Researcher: The target is a DUF6894 family protein from an unclassified Rhizobium.

Target sequence: MSFRESHKRLMPFTFHGTADRQPSFRPLMEDKMLFYFNVRSDESFDADDEGIDLPSLEAARREATKSAREMVAELILYDQRIDGMRFEITDEKGNVLSTVPFRDVIKFD

Starting nanobody, numbered sequentially: QVQLVESGGGSVQPGESLRLSCQASGRISDLYSVAWYRQAPGKQRELVARINKKGGTEYGDSAWGRFTISRDNTRNTVYLQMTSLNVEDTAVYYCNGLYFFSGGQLKLSAYWGRGTQVTVSS

Predicted starting complex, target first:
């Protein structure tokens, strides 16, 4: 059993109209795409089995960058190396769309 | 959401051995790493040993050469084999697990057991 929980929300469309049929609808949630955020390092690979719905690859890269900063902070606290660690952002078919190296989210100087 | 339960602590005499166990509520092989920390009264918590997902190990200075960490995925358990115990090893020993992707979020989460007491006395 995975330690991760699936977090999916179904957004059913409900239509209730009058004679002039002007359906009330929300902006299409289908504008979001499902991105997977795998973590690869020199010695390991941790697959994201759940994915996150986001509006674009640019949004996915921003989320990965933010999360990588937080993860690096935790890894440092526990004396873990970060060499070679990166997010590989993929689509549902496993095609790598972008890579966010953890090293790139750290400011040196 | 991840529960870690330590066992195997107790009282022993100097020079004796003890094996600690850490059992996880989920698959222990899904954790990025599992580690043993210890805290003696009046001291800061310190790393004893760590095992990563691929089986690589790291040891704290206090454990070097005397302790061995291992993982048994079929028993869903990480062990700390301690040998040549001395009075300075008296502490509460904590199991720690690091997990990616907690709760559908991109984060590394740390989970801690409640600890098991090890007492070395003559």

Modeller: All structures and binding outcomes here come from computational prediction, not measurement.

Researcher: Characterise the predicted binding of the D30S/F101Y variant.

Modeller: Greatly impaired, so the starting design remains the parent. In the parent, D30 in CDR1 rests against target F3, and F101 in CDR3 lies among target R4, F37, V39 and D46 to D48. The variant has no reliable pose, and neither edit can be blamed individually.

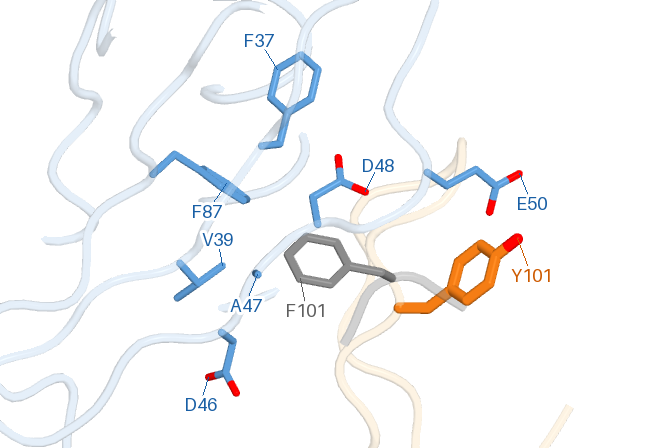
F101Y near target F37, V39 and D46, with the old side chain gray, the new one orange and target residues blue. The close-ups each come from a single predicted structure, whose polar contacts are dashed; a bond that most other predictions lack is treated as absent in the text.

Researcher: Could Y32F/S33N weaken the interaction?

Modeller: Unlikely; it is predicted to strengthen it greatly, and becomes the parent. In CDR1, F32 keeps tyrosine's contacts with target L75, Q80 and M85 and adds S44, while N33 preserves the hydrogen bond to Q80. In CDR2, K53 and K54 gain hydrogen bonds to the backbone of target F45 and D42, respectively. Losing a hydroxyl may suit the greasy L75 and M85, though the edits share the credit.

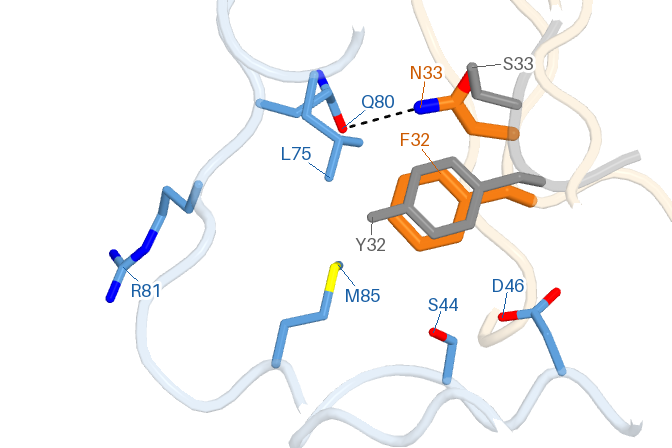
Y32F/S33N near target S44, L75, Q80 and M85.

Researcher: Is F32Y/N33S/L106I expected to increase affinity?

Modeller: No; a large decrease is expected. The pose moves, Y32 holds only target M85, and the new CDR2 backbone bonds disappear. In CDR3, I106 keeps target F37 and S67 but trades I52 for F87. Undoing the CDR1 pair could explain the loss, so isoleucine's own effect is unclear.

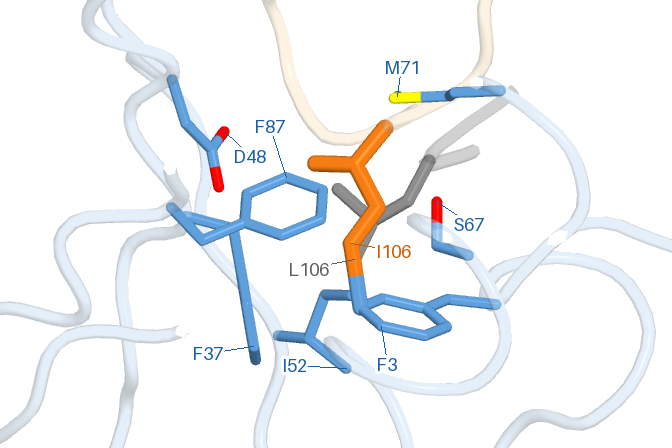
L106I near target F37, I52, S67 and F87.

Researcher: After Q105A, does predicted binding go down?

Modeller: Yes, sharply. Neither side chain at this CDR3 position makes a lasting target contact, yet the binder's F32 loses target S44, L75 and Q80. The effect looks indirect, and the local contacts don't explain it.

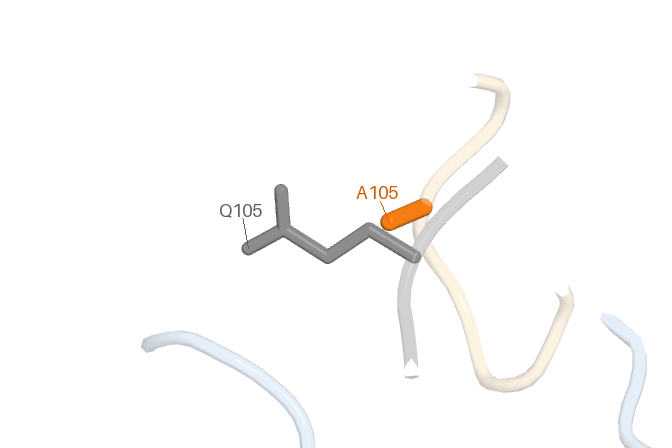
Q105A, with the old binder laid onto the new pose and no target residue close enough to draw.

Researcher: Is binding diminished in the K53I/N96Q/G104V variant?

Modeller: Yes, greatly diminished in the prediction, with no dependable pose. Isoleucine cannot reproduce K53's salt bridge to target D46, which is one plausible cause. In CDR3, N96 and G104 only graze target Y78 and E50, but enlarging them could also disturb the loop.

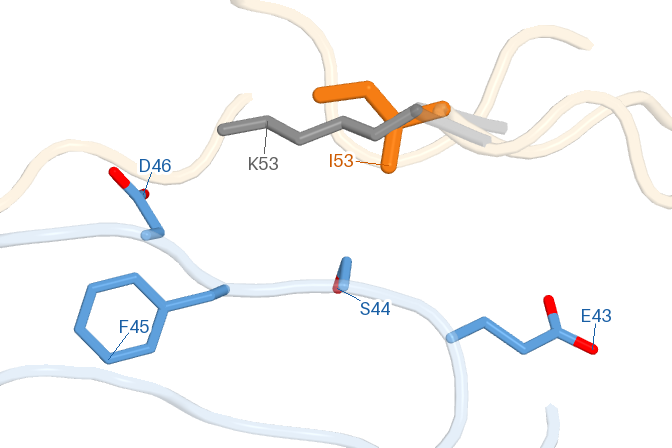
K53I beside target E43, S44, F45 and D46.

Researcher: Where does F32Y/K54E/F101R stand relative to the parent?

Modeller: Far behind in predicted binding. The binder repositions, and Y32 loses target S44, L75 and Q80. E54 leaves target D42 and E43, perhaps repelled by their charge, for S44 and F45. R101 retains none of phenylalanine's steady contacts, even with acidic target D46 and D48 available. Any of these could contribute.

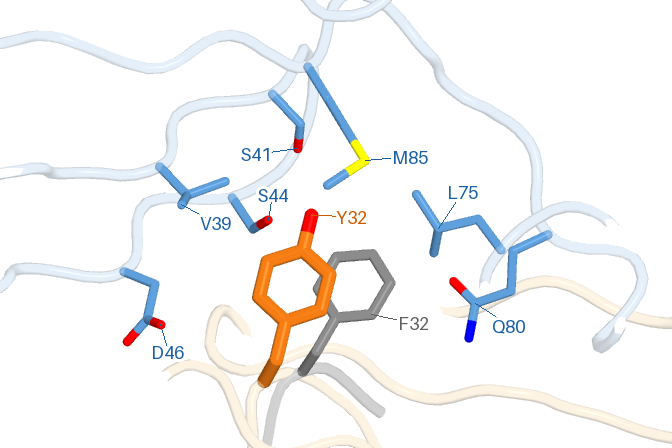
F32Y near target S44, D46, L75, Q80 and M85.

Researcher: What is the predicted binding outcome of R50Q?

Modeller: Improved, and this becomes the parent. In CDR2, R50 bonds to the backbone of target Y78 and leans on Q80, whereas Q50 hydrogen-bonds to Q80. The binder's N33 switches from bonding to packing against Q80, L98 joins it, and E58 gains a salt bridge to target R81. A shorter, neutral side chain may let this target loop settle closer.

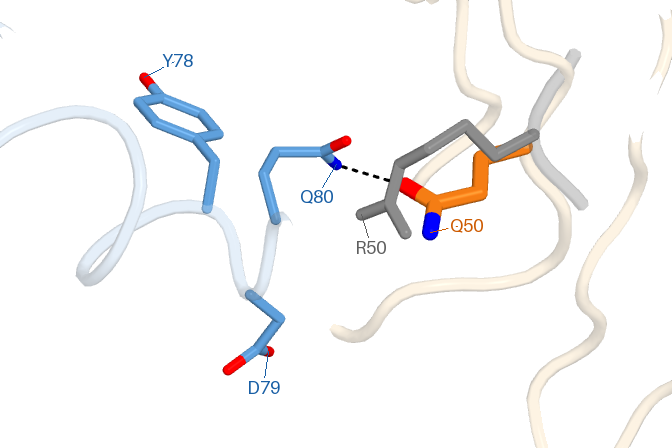
R50Q beside target Y78, D79 and Q80.

Researcher: Could N33S/Q105A/K107R weaken the interaction?

Modeller: Yes, it likely weakens it a great deal. S33 hydrogen-bonds to target Q80, but the binder slides, gaining framework contacts around target D79 while F32 and K53 lose target S44. The two CDR3 positions have little contact before or after, which casts suspicion on N33S.

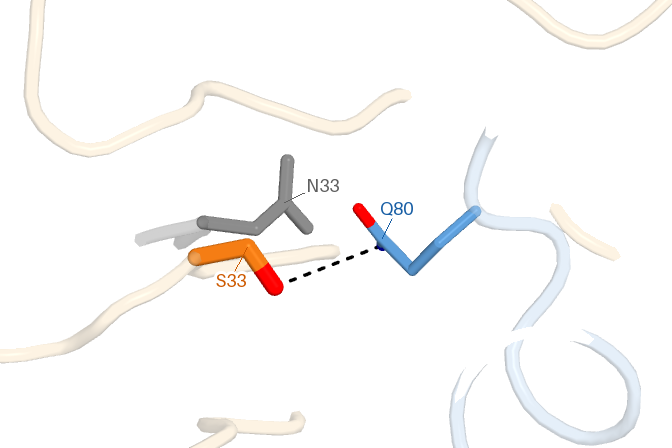
N33S beside target Q80.

Researcher: Is F32Y/N33S/F101Y expected to increase affinity?

Modeller: No; a steep decrease is expected. In an altered pose, Y32 loses target S44 and Q80, and K53 loses its bond to target F45. Y101 has no stable contact where phenylalanine touches target F37, V39 and D46 to D48. Its hydroxyl may fit poorly, but the CDR1 edits confound that reading.

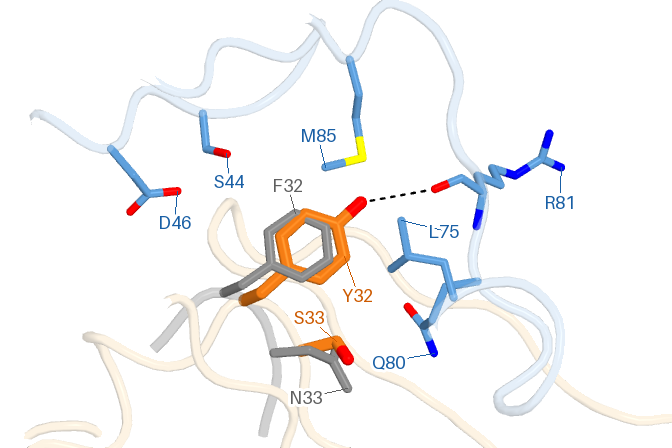
F32Y/N33S near target S44, L75, Q80 and M85.

Researcher: With N33S alone, does predicted binding fall?

Modeller: Yes, heavily. Serine gains the hydrogen bond to target Q80, but the same slide toward D79 occurs, breaking the binder's hold on target S44 and F45. This edit is enough to reproduce the behaviour of N33S/Q105A/K107R. Asparagine's extra bulk may keep the binder seated, which seems to matter more than one hydrogen bond.

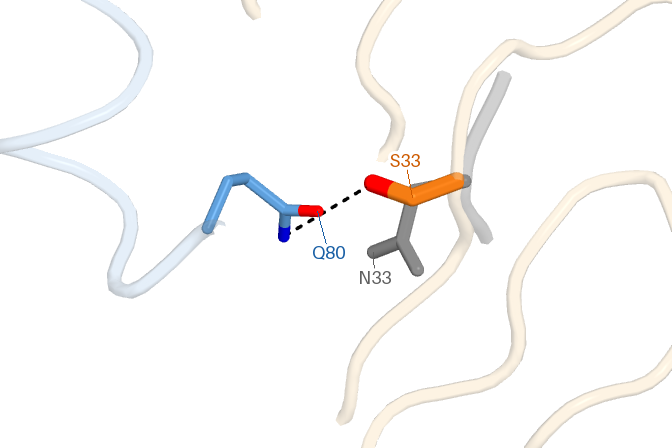
N33S with target Q80.

Researcher: Is binding diminished in the F32Y/Q50R/L106P variant?

Modeller: Yes, it is predicted to be diminished. Y32 keeps only target M85. With arginine back at 50, the binder's E58 loses its bridge to target R81 and sits near the like-charged D79. P106 retains leucine's contacts and adds target F87, so the two reversions offer a likelier explanation than the proline.

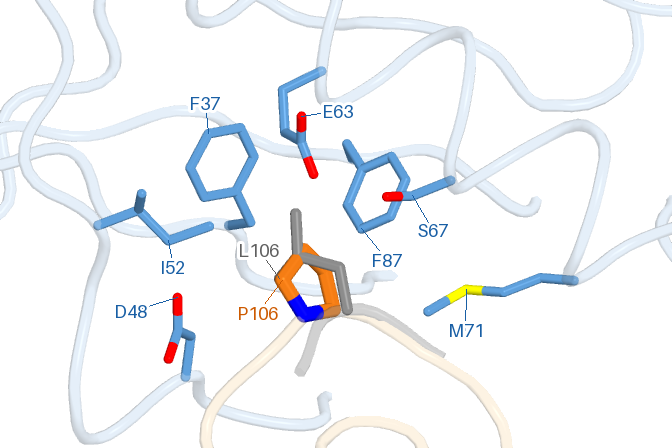
L106P near target F37, I52, S67 and F87.

Researcher: Where does D30T stand against the parent?

Modeller: Far behind, as modelled. Both side chains merely brush target D46, and the binder's F32 loses target S44. So small a contact change hardly explains the drop; aspartate may help shape CDR1.

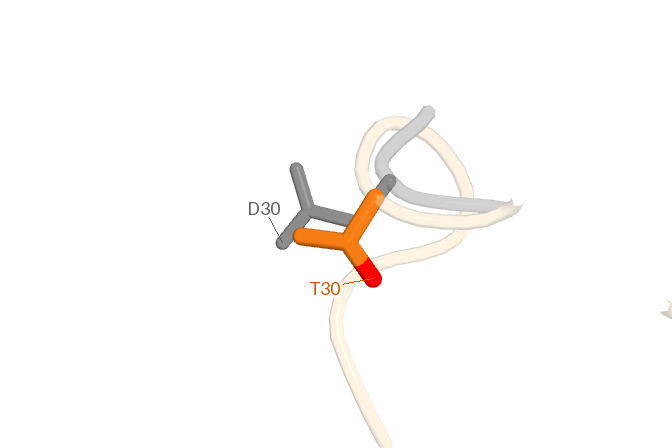
D30T, with no target residue near enough to draw.

Researcher: Characterise the predicted binding of L108R.

Modeller: Severely impaired, with no trustworthy pose. L108 in CDR3 lies against E74 and L75 on a target helix. Arginine could in principle pair with E74, but the spot appears to need compact, nonpolar packing.

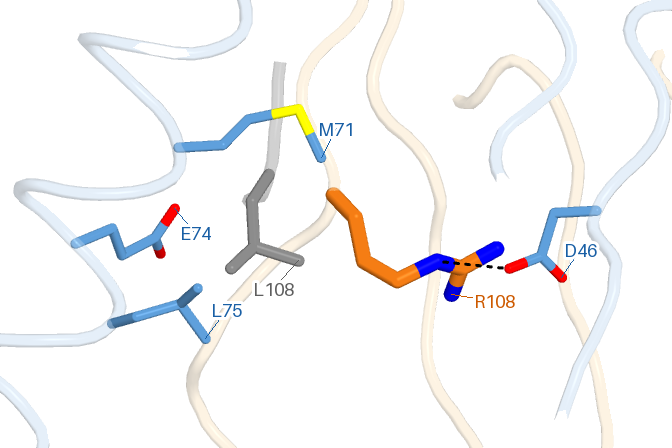
L108R near target M71, E74 and L75.

Researcher: Could Q105A weaken the interaction in the current parent?

Modeller: Unlikely; predicted binding stays similar, and the parent is kept. Neither residue steadily touches the target. The earlier drop came before R50Q, so this edit's effect may depend on its background, or reflect variability in the predictions.

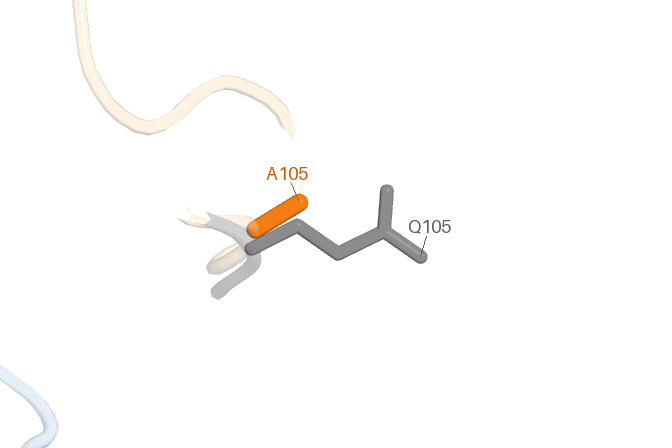
Q105A, with no target residue within drawing range.

Researcher: Is E58R/L98D/G104F expected to increase affinity?

Modeller: No; a large decrease is expected, and no convincing pose emerges. E58R replaces target R81's salt-bridge partner with a like charge. L98D puts a charge where leucine nestles against target Y78 and Q80. G104F adds bulk to a CDR3 position that may need glycine's flexibility. Their effects cannot be separated.

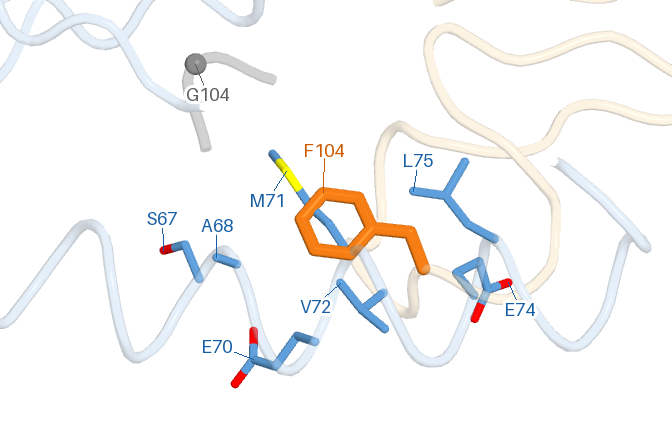
G104F, with the variant laid onto the earlier design's pose, near target S67, E70, M71 and E74.

Researcher: After K107R, does predicted binding go down?

Modeller: No, it stays about level, and the parent is unchanged. Both side chains are positive and only skim target M71, so the swap alters little.

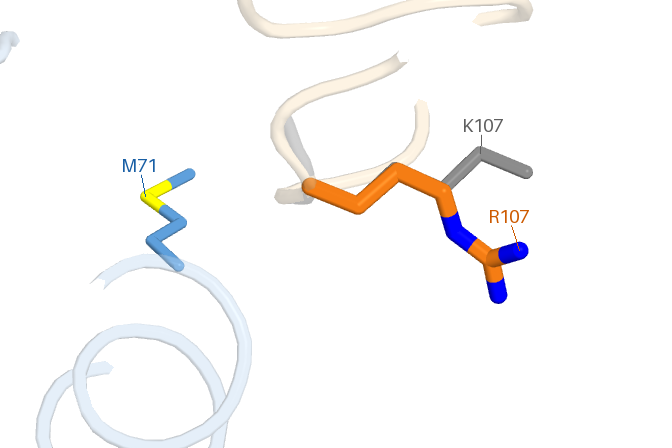
K107R beside target M71.

Researcher: Is binding diminished in the Y99K/Q105A/K107R variant?

Modeller: No; predicted binding is enhanced, and this becomes the parent. Position 99 in CDR3 has no steady contact before or after. R107 now rests on target S2, and A105 lightly touches S2 and R4. The binder's Y37, L47 and Q50 also engage target D79, this time without losing S44 or F45. Q105A and K107R are each neutral on the same parent, so the gain may come from Y99K or from the combination.

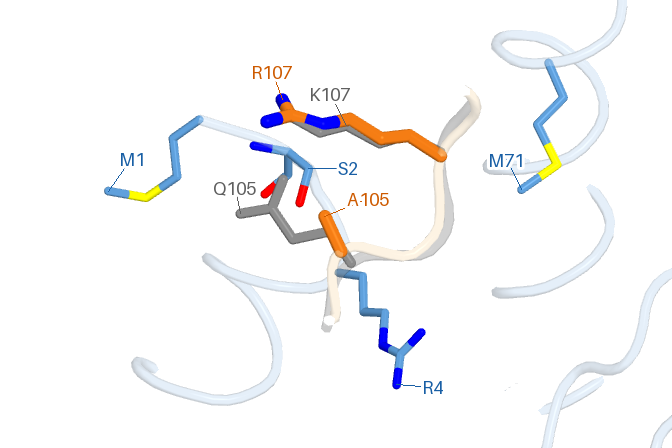
K107R/Q105A near target M1, S2, R4 and M71.

Researcher: Where does L106H stand relative to the parent?

Modeller: Behind it in predicted binding. Histidine keeps target F37 and I52, adds G51 and hydrogen-bonds to D48, but gives up R4 and S67. The new bond apparently does not repay replacing leucine in a partly hydrophobic site.

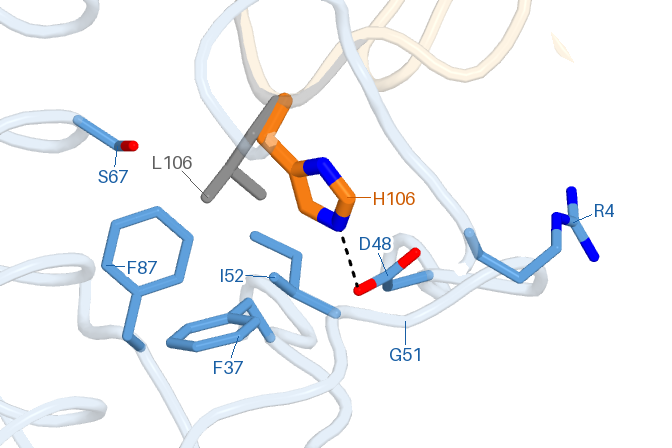
L106H near target F37, D48, I52 and S67.

Researcher: Which design is best overall?

Modeller: The one carrying Y32F/S33N/R50Q/Y99K/Q105A/K107R. It has a confidently modelled interface and is predicted to bind far better than the start.

Final sequence: QVQLVESGGGSVQPGESLRLSCQASGRISDLFNVAWYRQAPGKQRELVAQINKKGGTEYGDSAWGRFTISRDNTRNTVYLQMTSLNVEDTAVYYCNGLKFFSGGALRLSAYWGRGTQVTVSS

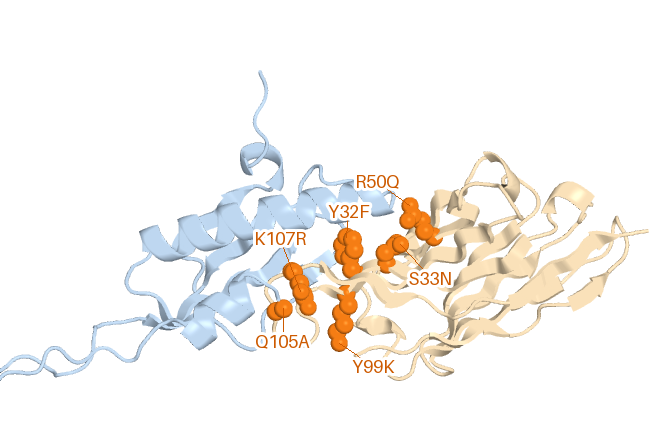
The whole final complex, with the target pale blue, the binder pale orange and side chains that differ from the start as orange spheres.

Researcher: What does this target want from a binder?

Modeller: The predictions favor nonpolar packing bordered by well-placed polar contacts. In the binder, that means leucine at 106 against target F37 and I52, leucine at 108 against E74 and L75, and asparagine at 33 and glutamine at 50 around Q80. Single edits support those choices, along with keeping D30.

With less isolated evidence, they favor F32 against target L75 and M85, F101 beside V39, and L98 against Y78, plus salt bridges from K53 to target D46 and from E58 to target R81. The binder's F100, on target V39 and M71, and W112, on Y78, also carry the interface but are untested.

They argue against serine at 33, threonine at 30, arginine at 50 or 108 and histidine at 106, and more tentatively against tyrosine at 32 or 101 and bulk at 104. Above all, avoid gaining a hydrogen bond at the expense of the surrounding fit.